# Reading a nanobody interface on a SpoIIAA-like protein

The nanobody studied here covers a mostly helical surface of a SpoIIAA-like protein from Hymenobacter, where nonpolar side chains lie among charged ones. The target sequence may represent one domain of that protein.

Target: MHSYLHHMADTHPSQFSNSVSTNASNFNFKNTAGGIKTDTRGYVRLTCYQSDPPSVARRELLDQVIAALQLTGWTKVLVDQRRQLPYSEQDEAWILLDWLPRAVTQSGYRHVAILPSSKHLVRLHTYHLQTEARARYRVVSRIFEEGEDAASAWLLT

Starting nanobody: QVQLQESGGGLVQAGGSLRLSCAASGNIDSDDAMGWYRQAPGKEREFVAGILTARLTAYADSVKGRFTISRDNAKNTVYLQMNSLKPEDTAVYYCAVFSAVTRRSPRPYYYWGQGTQVTVSS

A model of the two together, with the target as the first chain:
């Protein structure tokens, strides 16, 4: 698991800057499947790109969500699927059978706000995963047709 | 508690086959996910295959098409059929059960077997 350079240092007089904290607010990851950023309000943001990436890239992206939650100690994720294209049943099965168990045991993955895809097949996958995650692991999640502000407000309550 | 017992590991030449078995005993549910992980010397443990039902299975990209996971709920046993074995498949293979949260068990659990060595000679 990787994290990028920590932040908050004033680097202009670098010899005498405050030491850069290895804090979670600097986590940033991107590949062909999407991107992950930390939001300073206290949640991890996963953005799924409008692409058809190979399974390796999608699985790597999701593993980095776990890494971001481990680094921050946070429990909250905003998942932006608005531009996501359909993905395979094999990847959905992997999320259910490997990723989700690891997310709930190896990190604080617990509260998920979802900005839903325009693609019906992605919505069906999301509904299935949401139902199983709630039933099996008590992950609390909600879909927000209203947009990001409503999703963020809900995560922060 | 759940106890897991792996069997079927061993030494095999490249191109050969092995079948691993993992018998689960104790308080296990047919709705619990079961799977196989492996760890080669000096490497992190990695996912190999998982199963919930016959129609809900997943594989690591490195083993897809060569390995098949299956489950016998009457025996609480999960199997891994490993075909076309390569030296890169050499590892200790661990059976895992991941139990869901229930009313009486509010936290999810991983249960692990002791592991069985698979060695693929070139």
């Amino acid at each position: 698991m990787h994290s990028y350079l920590h932040h908050m240092a004033d680097t202009h007089p670098s010899q005498f800057s405050n030491s850069v904290s290895t804090n979670a607010s600097n986590f940033n990851f991107k590949n062909t499947a999407g991107g992950i950023k930390t939001d300073t309000r206290g949640y991890v943001r996963l953005t799924c790109y409008q692409s058809d990436p190979p399974s390796v890239a999608r699985r790597e992206l999701l593993d980095q969500v776990i890494a971001a939650l481990q680094l921050t100690g946070w429990t909250k994720v905003l998942v932006d699927q608005r531009r996501q294209l359909p993905y395979s049943e094999q990847d959905e099965a992997w999320i259910l059978l490997d990723w989700l168990p690891r997310a709930v045991t190896q990190s604080g993955y617990r509260h998920v706000a979802i900005l839903p895809s325009s693609k019906h097949l992605v919505r069906l996958h999301t509904y299935h995963l949401q139902t199983e995650a709630r039933a099996r692991y008590r992950v609390v999640s909600r879909i927000f047709e209203e947009g990001e502000d409503a999703a963020s407000a809900w995560l922060l309550t | 508690q759940v106890q897991l017992q792996e069997s079927g590991g061993g030494l095999v030449q490249a191109g050969g086959s092995l079948r691993l078995s993992c018998a689960a005993s104790g308080n296990i549910d047919s709705d619990d996910a079961m799977g196989w992980y492996r760890q080669a010397p000096g490497k992190e443990r990695e996912f190999v295959a998982g199963i919930l039902t016959a129609r809900l299975t997943a594989y690591a990209d490195s083993v897809k098409g060569r390995f098949t996971i299956s489950r016998d709920n009457a025996k609480n046993t999960v199997y891994l059929q490993m075909n076309s074995l390569k030296p890169e498949d050499t590892a200790v293979y661990y059976c895992a059960v991941f139990s869901a949260v229930t009313r009486r068990s509010p936290r999810p659990y991983y249960y692990w077997g002791q592991g069985t060595q698979v060695t693929v000679s070139s």

Numbering runs sequentially along each chain and follows no antibody scheme. The covered surface includes the target's helical stretch from Ala93 to Thr105, a patch at Arg136, Tyr137 and Arg138, and an edge at Arg59. The binder's framework and CDR2 meet the early part of the stretch, while CDR3 meets its end and the patch.

All structures and binding changes below come from computation, not experiment. Each variant is built on, and compared with, the best design so far, called the incumbent. Swaps always refer to the binder.

## 1. R103Q

Arg103 in CDR3 has no lasting contact with the target. With glutamine there, predicted affinity is about the same, and the starting design remains the incumbent. Gln103 finds no partner either, so the charge at this position probably contributes little.

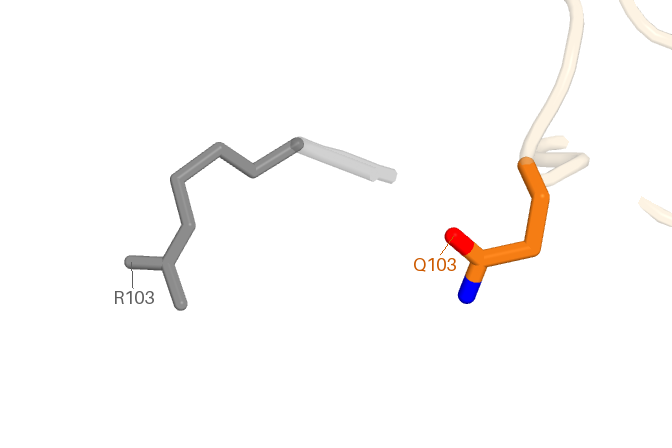
R103Q, with no target residue near enough to draw; close-ups show old side chains in gray, new ones in orange and target residues in blue. Each close-up shows one of several predicted models, with close polar atoms joined by dashes; the text follows the consensus of the predictions, so the two can differ.

## 2. I51L

Ile51 in CDR2 only grazes the target's Leu97. Predicted affinity falls sharply with leucine, and the swap is dropped. The variant cannot be placed reliably on the target. So faint a contact does not explain this, but isoleucine's branching near the backbone may help support CDR2.

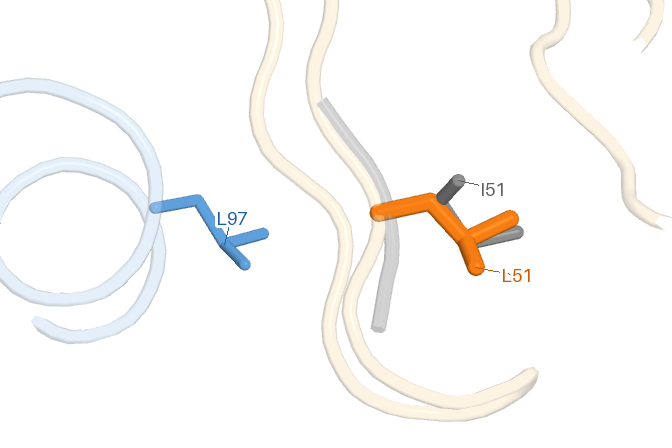
I51L overlaid on the earlier pose, beside target Leu97.

## 3. A100P/Y110F

Both swaps lie in CDR3, where Ala100 rests against the target's Arg136, and Tyr110 against its Pro101 and Thr105. The variant is expected to be a stronger binder and becomes the incumbent.

Pro100 keeps the Arg136 contact, while Phe110 retains both target partners and adds Arg102. Proline may stiffen the loop, and a ring without a hydroxyl may sit more easily against the helix. Because the swaps arrive together, neither can take the credit alone.

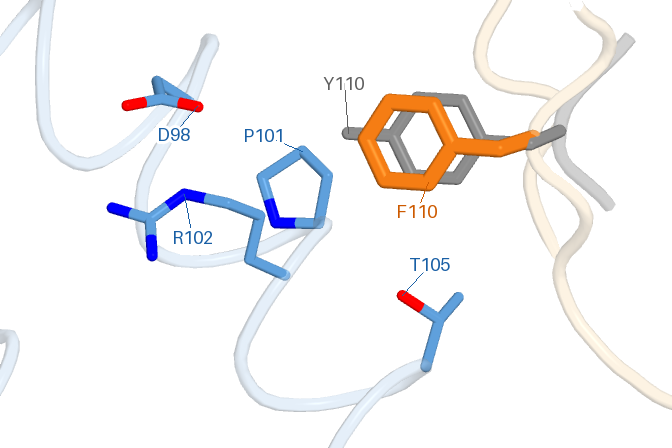
Y110F with target Asp98, Pro101, Arg102 and Thr105.

## 4. P108T

Pro108 in CDR3 lies against the target's Val104, Thr105 and Tyr137. Threonine lowers predicted affinity, so proline stays. Thr108 reaches the same residues, but the binder's Phe98 loses touch with target Thr105 and Tyr137. The proline ring may therefore shape the loop in a way that helps its neighbors pack.

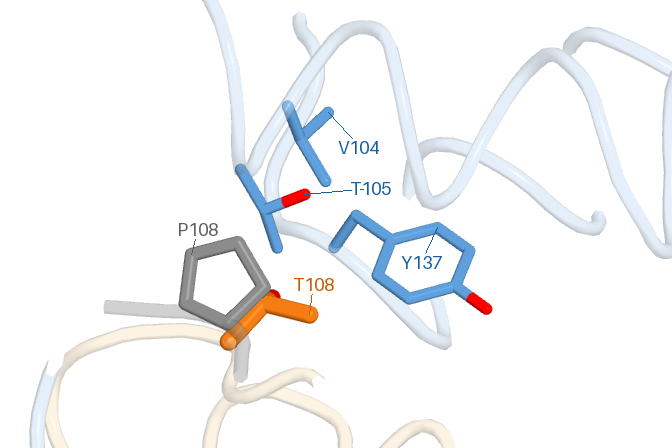
P108T beside target Val104, Thr105 and Tyr137.

## 5. P108S/F110Y

Serine replaces Pro108, with its target partners Val104, Thr105 and Tyr137, and tyrosine returns in place of Phe110, which touches target Pro101, Arg102 and Thr105. Predicted affinity is much lower, and the incumbent holds.

Ser108 merely brushes Val104 and Thr105, Tyr110 loses Thr105, and the binder's Val101 loses the target's Tyr137. CDR3 seems to loosen at several points, though the share due to each swap is unknown.

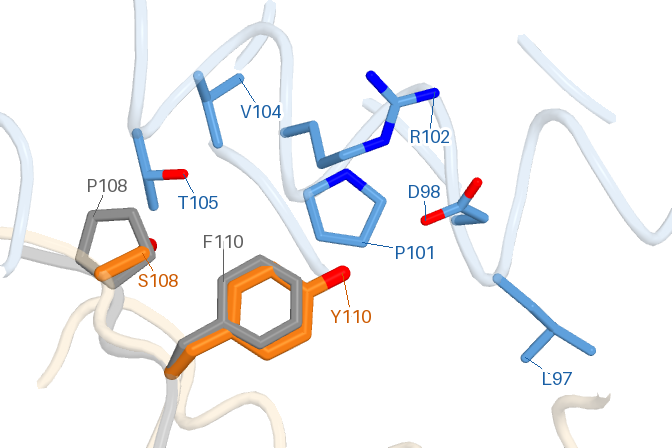
P108S/F110Y with target Pro101, Arg102, Val104 and Thr105.

## 6. V101M/P108Y

The binder's Val101, in CDR3, makes a backbone-to-backbone hydrogen bond with the target's Arg136 and nestles against Arg136, Tyr137 and Arg138. Pro108 covers target Val104, Thr105 and Tyr137. This variant is expected to be a far weaker binder and is set aside.

Met101 makes no stable contact, Tyr108 touches only Arg136, and the binder's Pro100 loses that arginine. One or both larger side chains probably push the loop out of position.

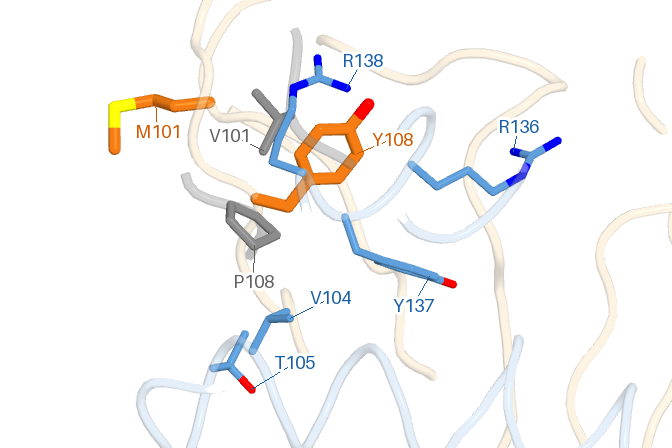
V101M/P108Y with target Val104, Thr105, Arg136, Tyr137 and Arg138.

## 7. T57L

Thr57 in CDR2 skims the target's Gln90, Ala93 and Leu97. Leucine leaves predicted affinity essentially unchanged and is not kept. It touches the same residues just as lightly, suggesting that extra nonpolar bulk here finds little surface to bury.

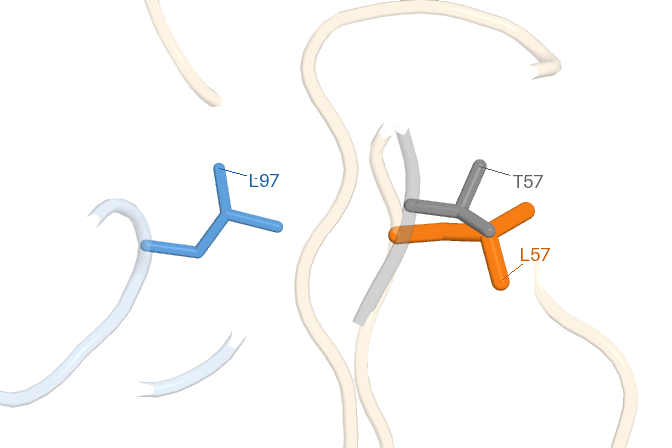
T57L near target Leu97.

## 8. F98Q

Phe98 in CDR3 presses against the target's Pro101, Thr105 and Tyr137. Predicted affinity holds roughly steady with glutamine, and the incumbent stands. Of these target partners, Gln98 keeps only Pro101, and the binder's Leu52 also loses target Arg136. The contacts do not explain this tolerance, but the aromatic ring appears dispensable.

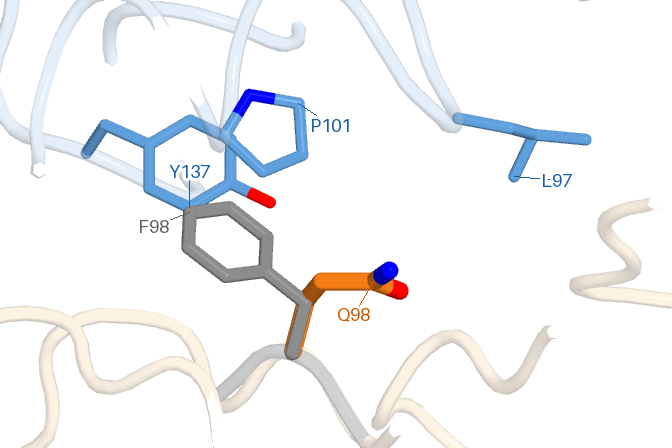
F98Q with target Leu97, Pro101 and Tyr137.

## 9. P100T

Pro100 in CDR3 leans on the target's Arg136. The threonine variant is expected to bind about equally well, so proline is retained. Thr100 still meets Arg136, although the binder's Phe98 loses target Thr105 and Tyr137. A rigid ring is apparently not required here, which cautions against crediting proline alone for the gain in variant 3.

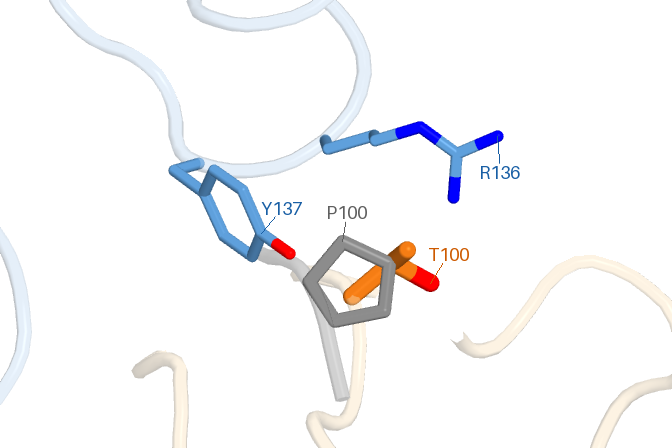
P100T beside target Arg136 and Tyr137.

## 10. L52P

Leu52 in CDR2 contacts the target's Arg136. With proline, predicted affinity drops steeply, and leucine stays. No dependable bound arrangement emerges. Variant 8 sheds the same contact without an evident penalty, so the likelier cause is the backbone: proline restricts its angles and removes an amide hydrogen, which may distort CDR2.

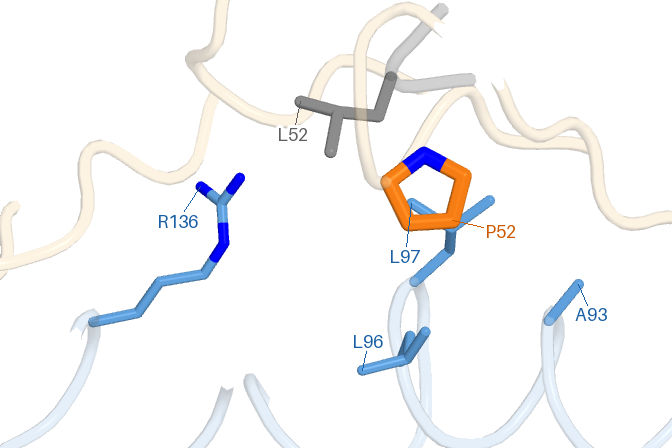
L52P overlaid on the earlier pose, with target Ala93, Leu96, Leu97 and Arg136.

## 11. P100E/V101A

The binder's Pro100 touches target Arg136, while its Val101 pairs with that residue's backbone and contacts Arg136, Tyr137 and Arg138. Predicted affinity falls a long way, and neither swap is carried forward.

Glu100 lies against Arg136, but no salt bridge appears. Ala101 meets only target Arg138, to which its backbone now hydrogen bonds, and the binder's Phe98 loses target Thr105. As in variant 6, the backbone pairing with Arg136 disappears. Valine may help hold that geometry, although neither variant changes it alone.

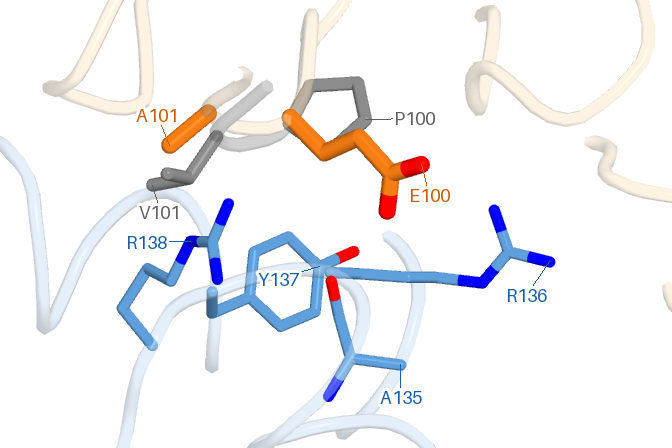
P100E/V101A with target Ala135, Arg136, Tyr137 and Arg138.

## 12. Y59N/F98W

Tyr59 in CDR2 hydrogen bonds through its backbone to the target's Arg59, and Phe98 in CDR3 contacts target Pro101, Thr105 and Tyr137. The pair of swaps gives a much lower predicted affinity and is discarded.

Asn59 preserves the backbone bond. Trp98 sits against target Leu97 and Pro101 and hydrogen bonds to the Leu97 backbone, but loses Thr105 and Tyr137. Either the bulkier ring or the missing tyrosine could be responsible, and a new hydrogen bond is no guarantee of a gain.

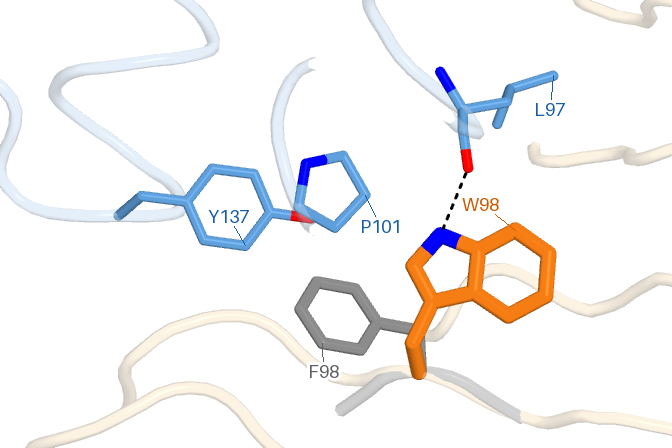
F98W with target Leu97, Pro101 and Tyr137.

## 13. Y59G

This time the binder's Tyr59, with its backbone bond to the target's Arg59, changes alone. The glycine variant is expected to be a weaker binder, so tyrosine remains. The bond survives, leaving the loss unexplained by contacts. The ring may brace the nanobody itself, a role that neither glycine nor the asparagine of variant 12 would fill well.

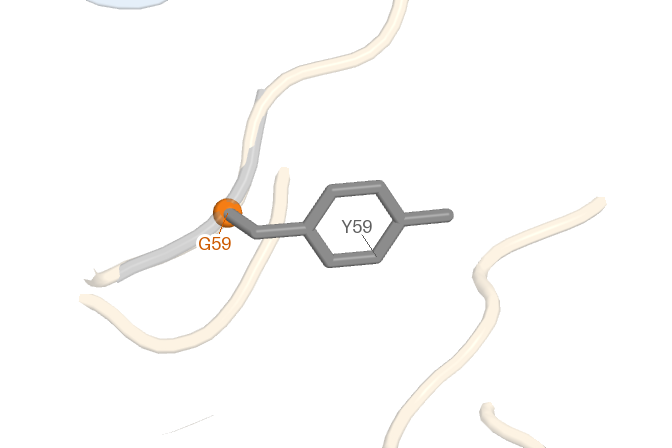
Y59G, with no target residue close enough to draw.

## 14. A33I

Ala33 in CDR1 just reaches the target's Leu97. With isoleucine, predicted affinity rises, and this variant becomes the incumbent.

Ile33 packs against Leu97, and the binder's Leu56 and Ala58 now contact it too. The branched side chain probably fills a gap and completes a nonpolar cluster that shields the target's leucine from water.

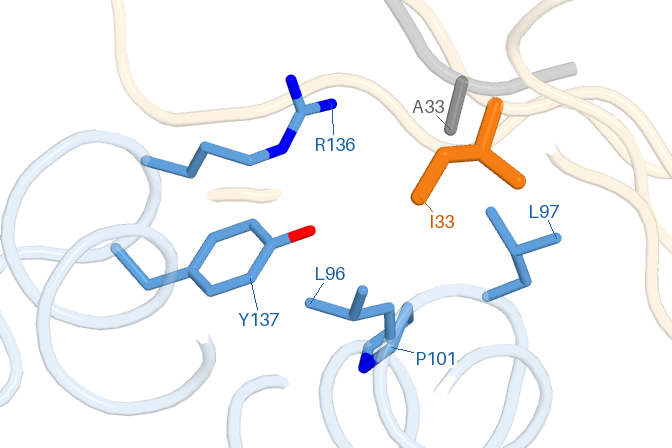
A33I with target Leu96, Leu97, Pro101, Arg136 and Tyr137.

## 15. I33Y

Tyrosine replaces Ile33, which rests on the target's Leu97. Predicted affinity is far lower, and isoleucine is kept.

Tyr33 reaches target Leu96, Leu97, Pro101 and Arg136 and hydrogen bonds to the arginine, while the binder's Ala58 loses Leu97. The ring is probably too large and wedges the surfaces apart. Touching more residues does not necessarily mean fitting better.

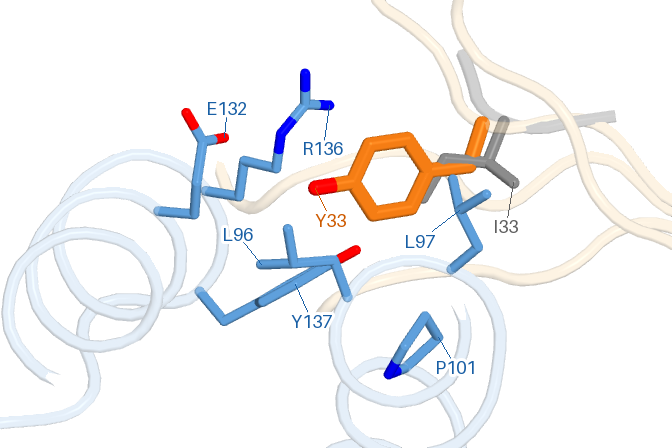
I33Y with target Leu96, Leu97, Pro101, Glu132, Arg136 and Tyr137.

## 16. I33S/Y109R

Ile33 contacts the target's Leu97, while Tyr109 in CDR3 only brushes target Thr105. Predicted affinity shows no clear change, and the incumbent stays.

Ser33 grazes target Leu97 and Arg136, and Arg109 has no consistent partner. The binder's Ala58, Lys64 and Pro108 lose target Leu97, Gln90 and Tyr137, respectively. These contacts do not account for the level result. Arg109 might offset a loss, or position 33 may accept a small polar residue more readily than a bulky one.

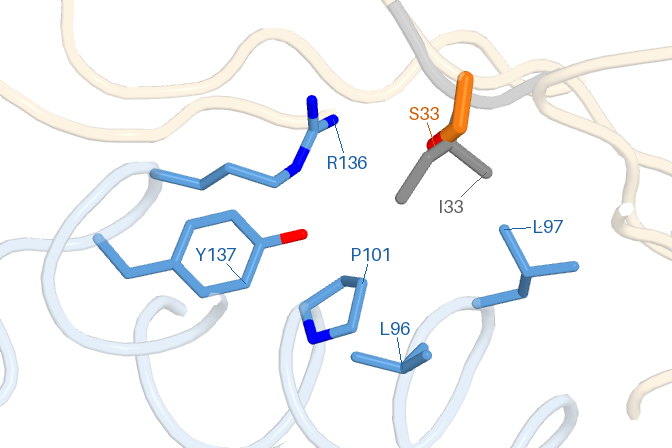
I33S with target Leu96, Leu97, Pro101, Arg136 and Tyr137.

## What this target asks of a binder

The best design overall is variant 14, which carries A33I/A100P/Y110F. Its predicted affinity is much higher than that of the starting nanobody, and its interface is modelled with confidence.

Final nanobody: QVQLQESGGGLVQAGGSLRLSCAASGNIDSDDIMGWYRQAPGKEREFVAGILTARLTAYADSVKGRFTISRDNAKNTVYLQMNSLKPEDTAVYYCAVFSPVTRRSPRPYFYWGQGTQVTVSS

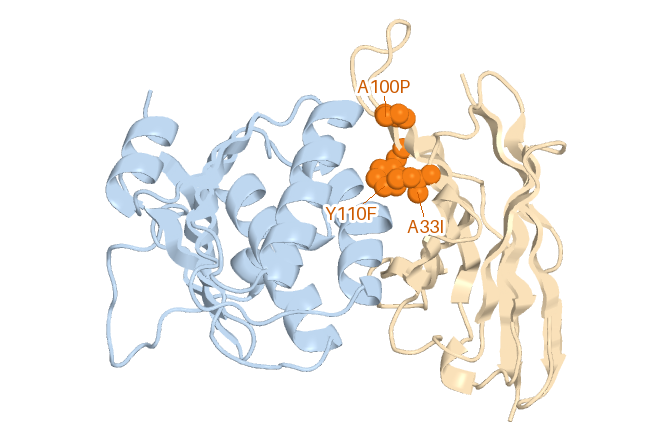
The final complex, with the target in pale blue, the binder in pale orange and the side chains that differ from the start as orange spheres.

The predictions favor nonpolar cover for the target's Leu97, supplied by the binder's Ile33, Leu56 and Ala58. At position 33, a medium-sized branched side chain improves on alanine, while tyrosine appears too large.

In CDR3, they favor Val101 pairing with the target's Arg136 backbone, Pro108 against target Val104, Thr105 and Tyr137, and Phe110 over target Pro101, Arg102 and Thr105. The evidence for Val101 and Phe110 comes only from paired swaps. Binder position 100 accepts proline or threonine, position 98 accepts phenylalanine or glutamine, and positions 57 and 103 tolerate the swaps tried.

Other contacts in the final model go untested. The binder's Tyr37 and Phe47 meet target Asp98, with Phe47 also on Trp94. Hydrogen bonds link binder Asp31 to target Arg136, binder Asp61 to target Ser55 and Val56, and binder Lys64 to target Gln90.

Finally, the predictions favor keeping the binder's Ile51, Leu52 and Tyr59, which may support CDR2. They argue against proline at 52, replacing Pro108, and adding bulk that gains new contacts while displacing existing ones.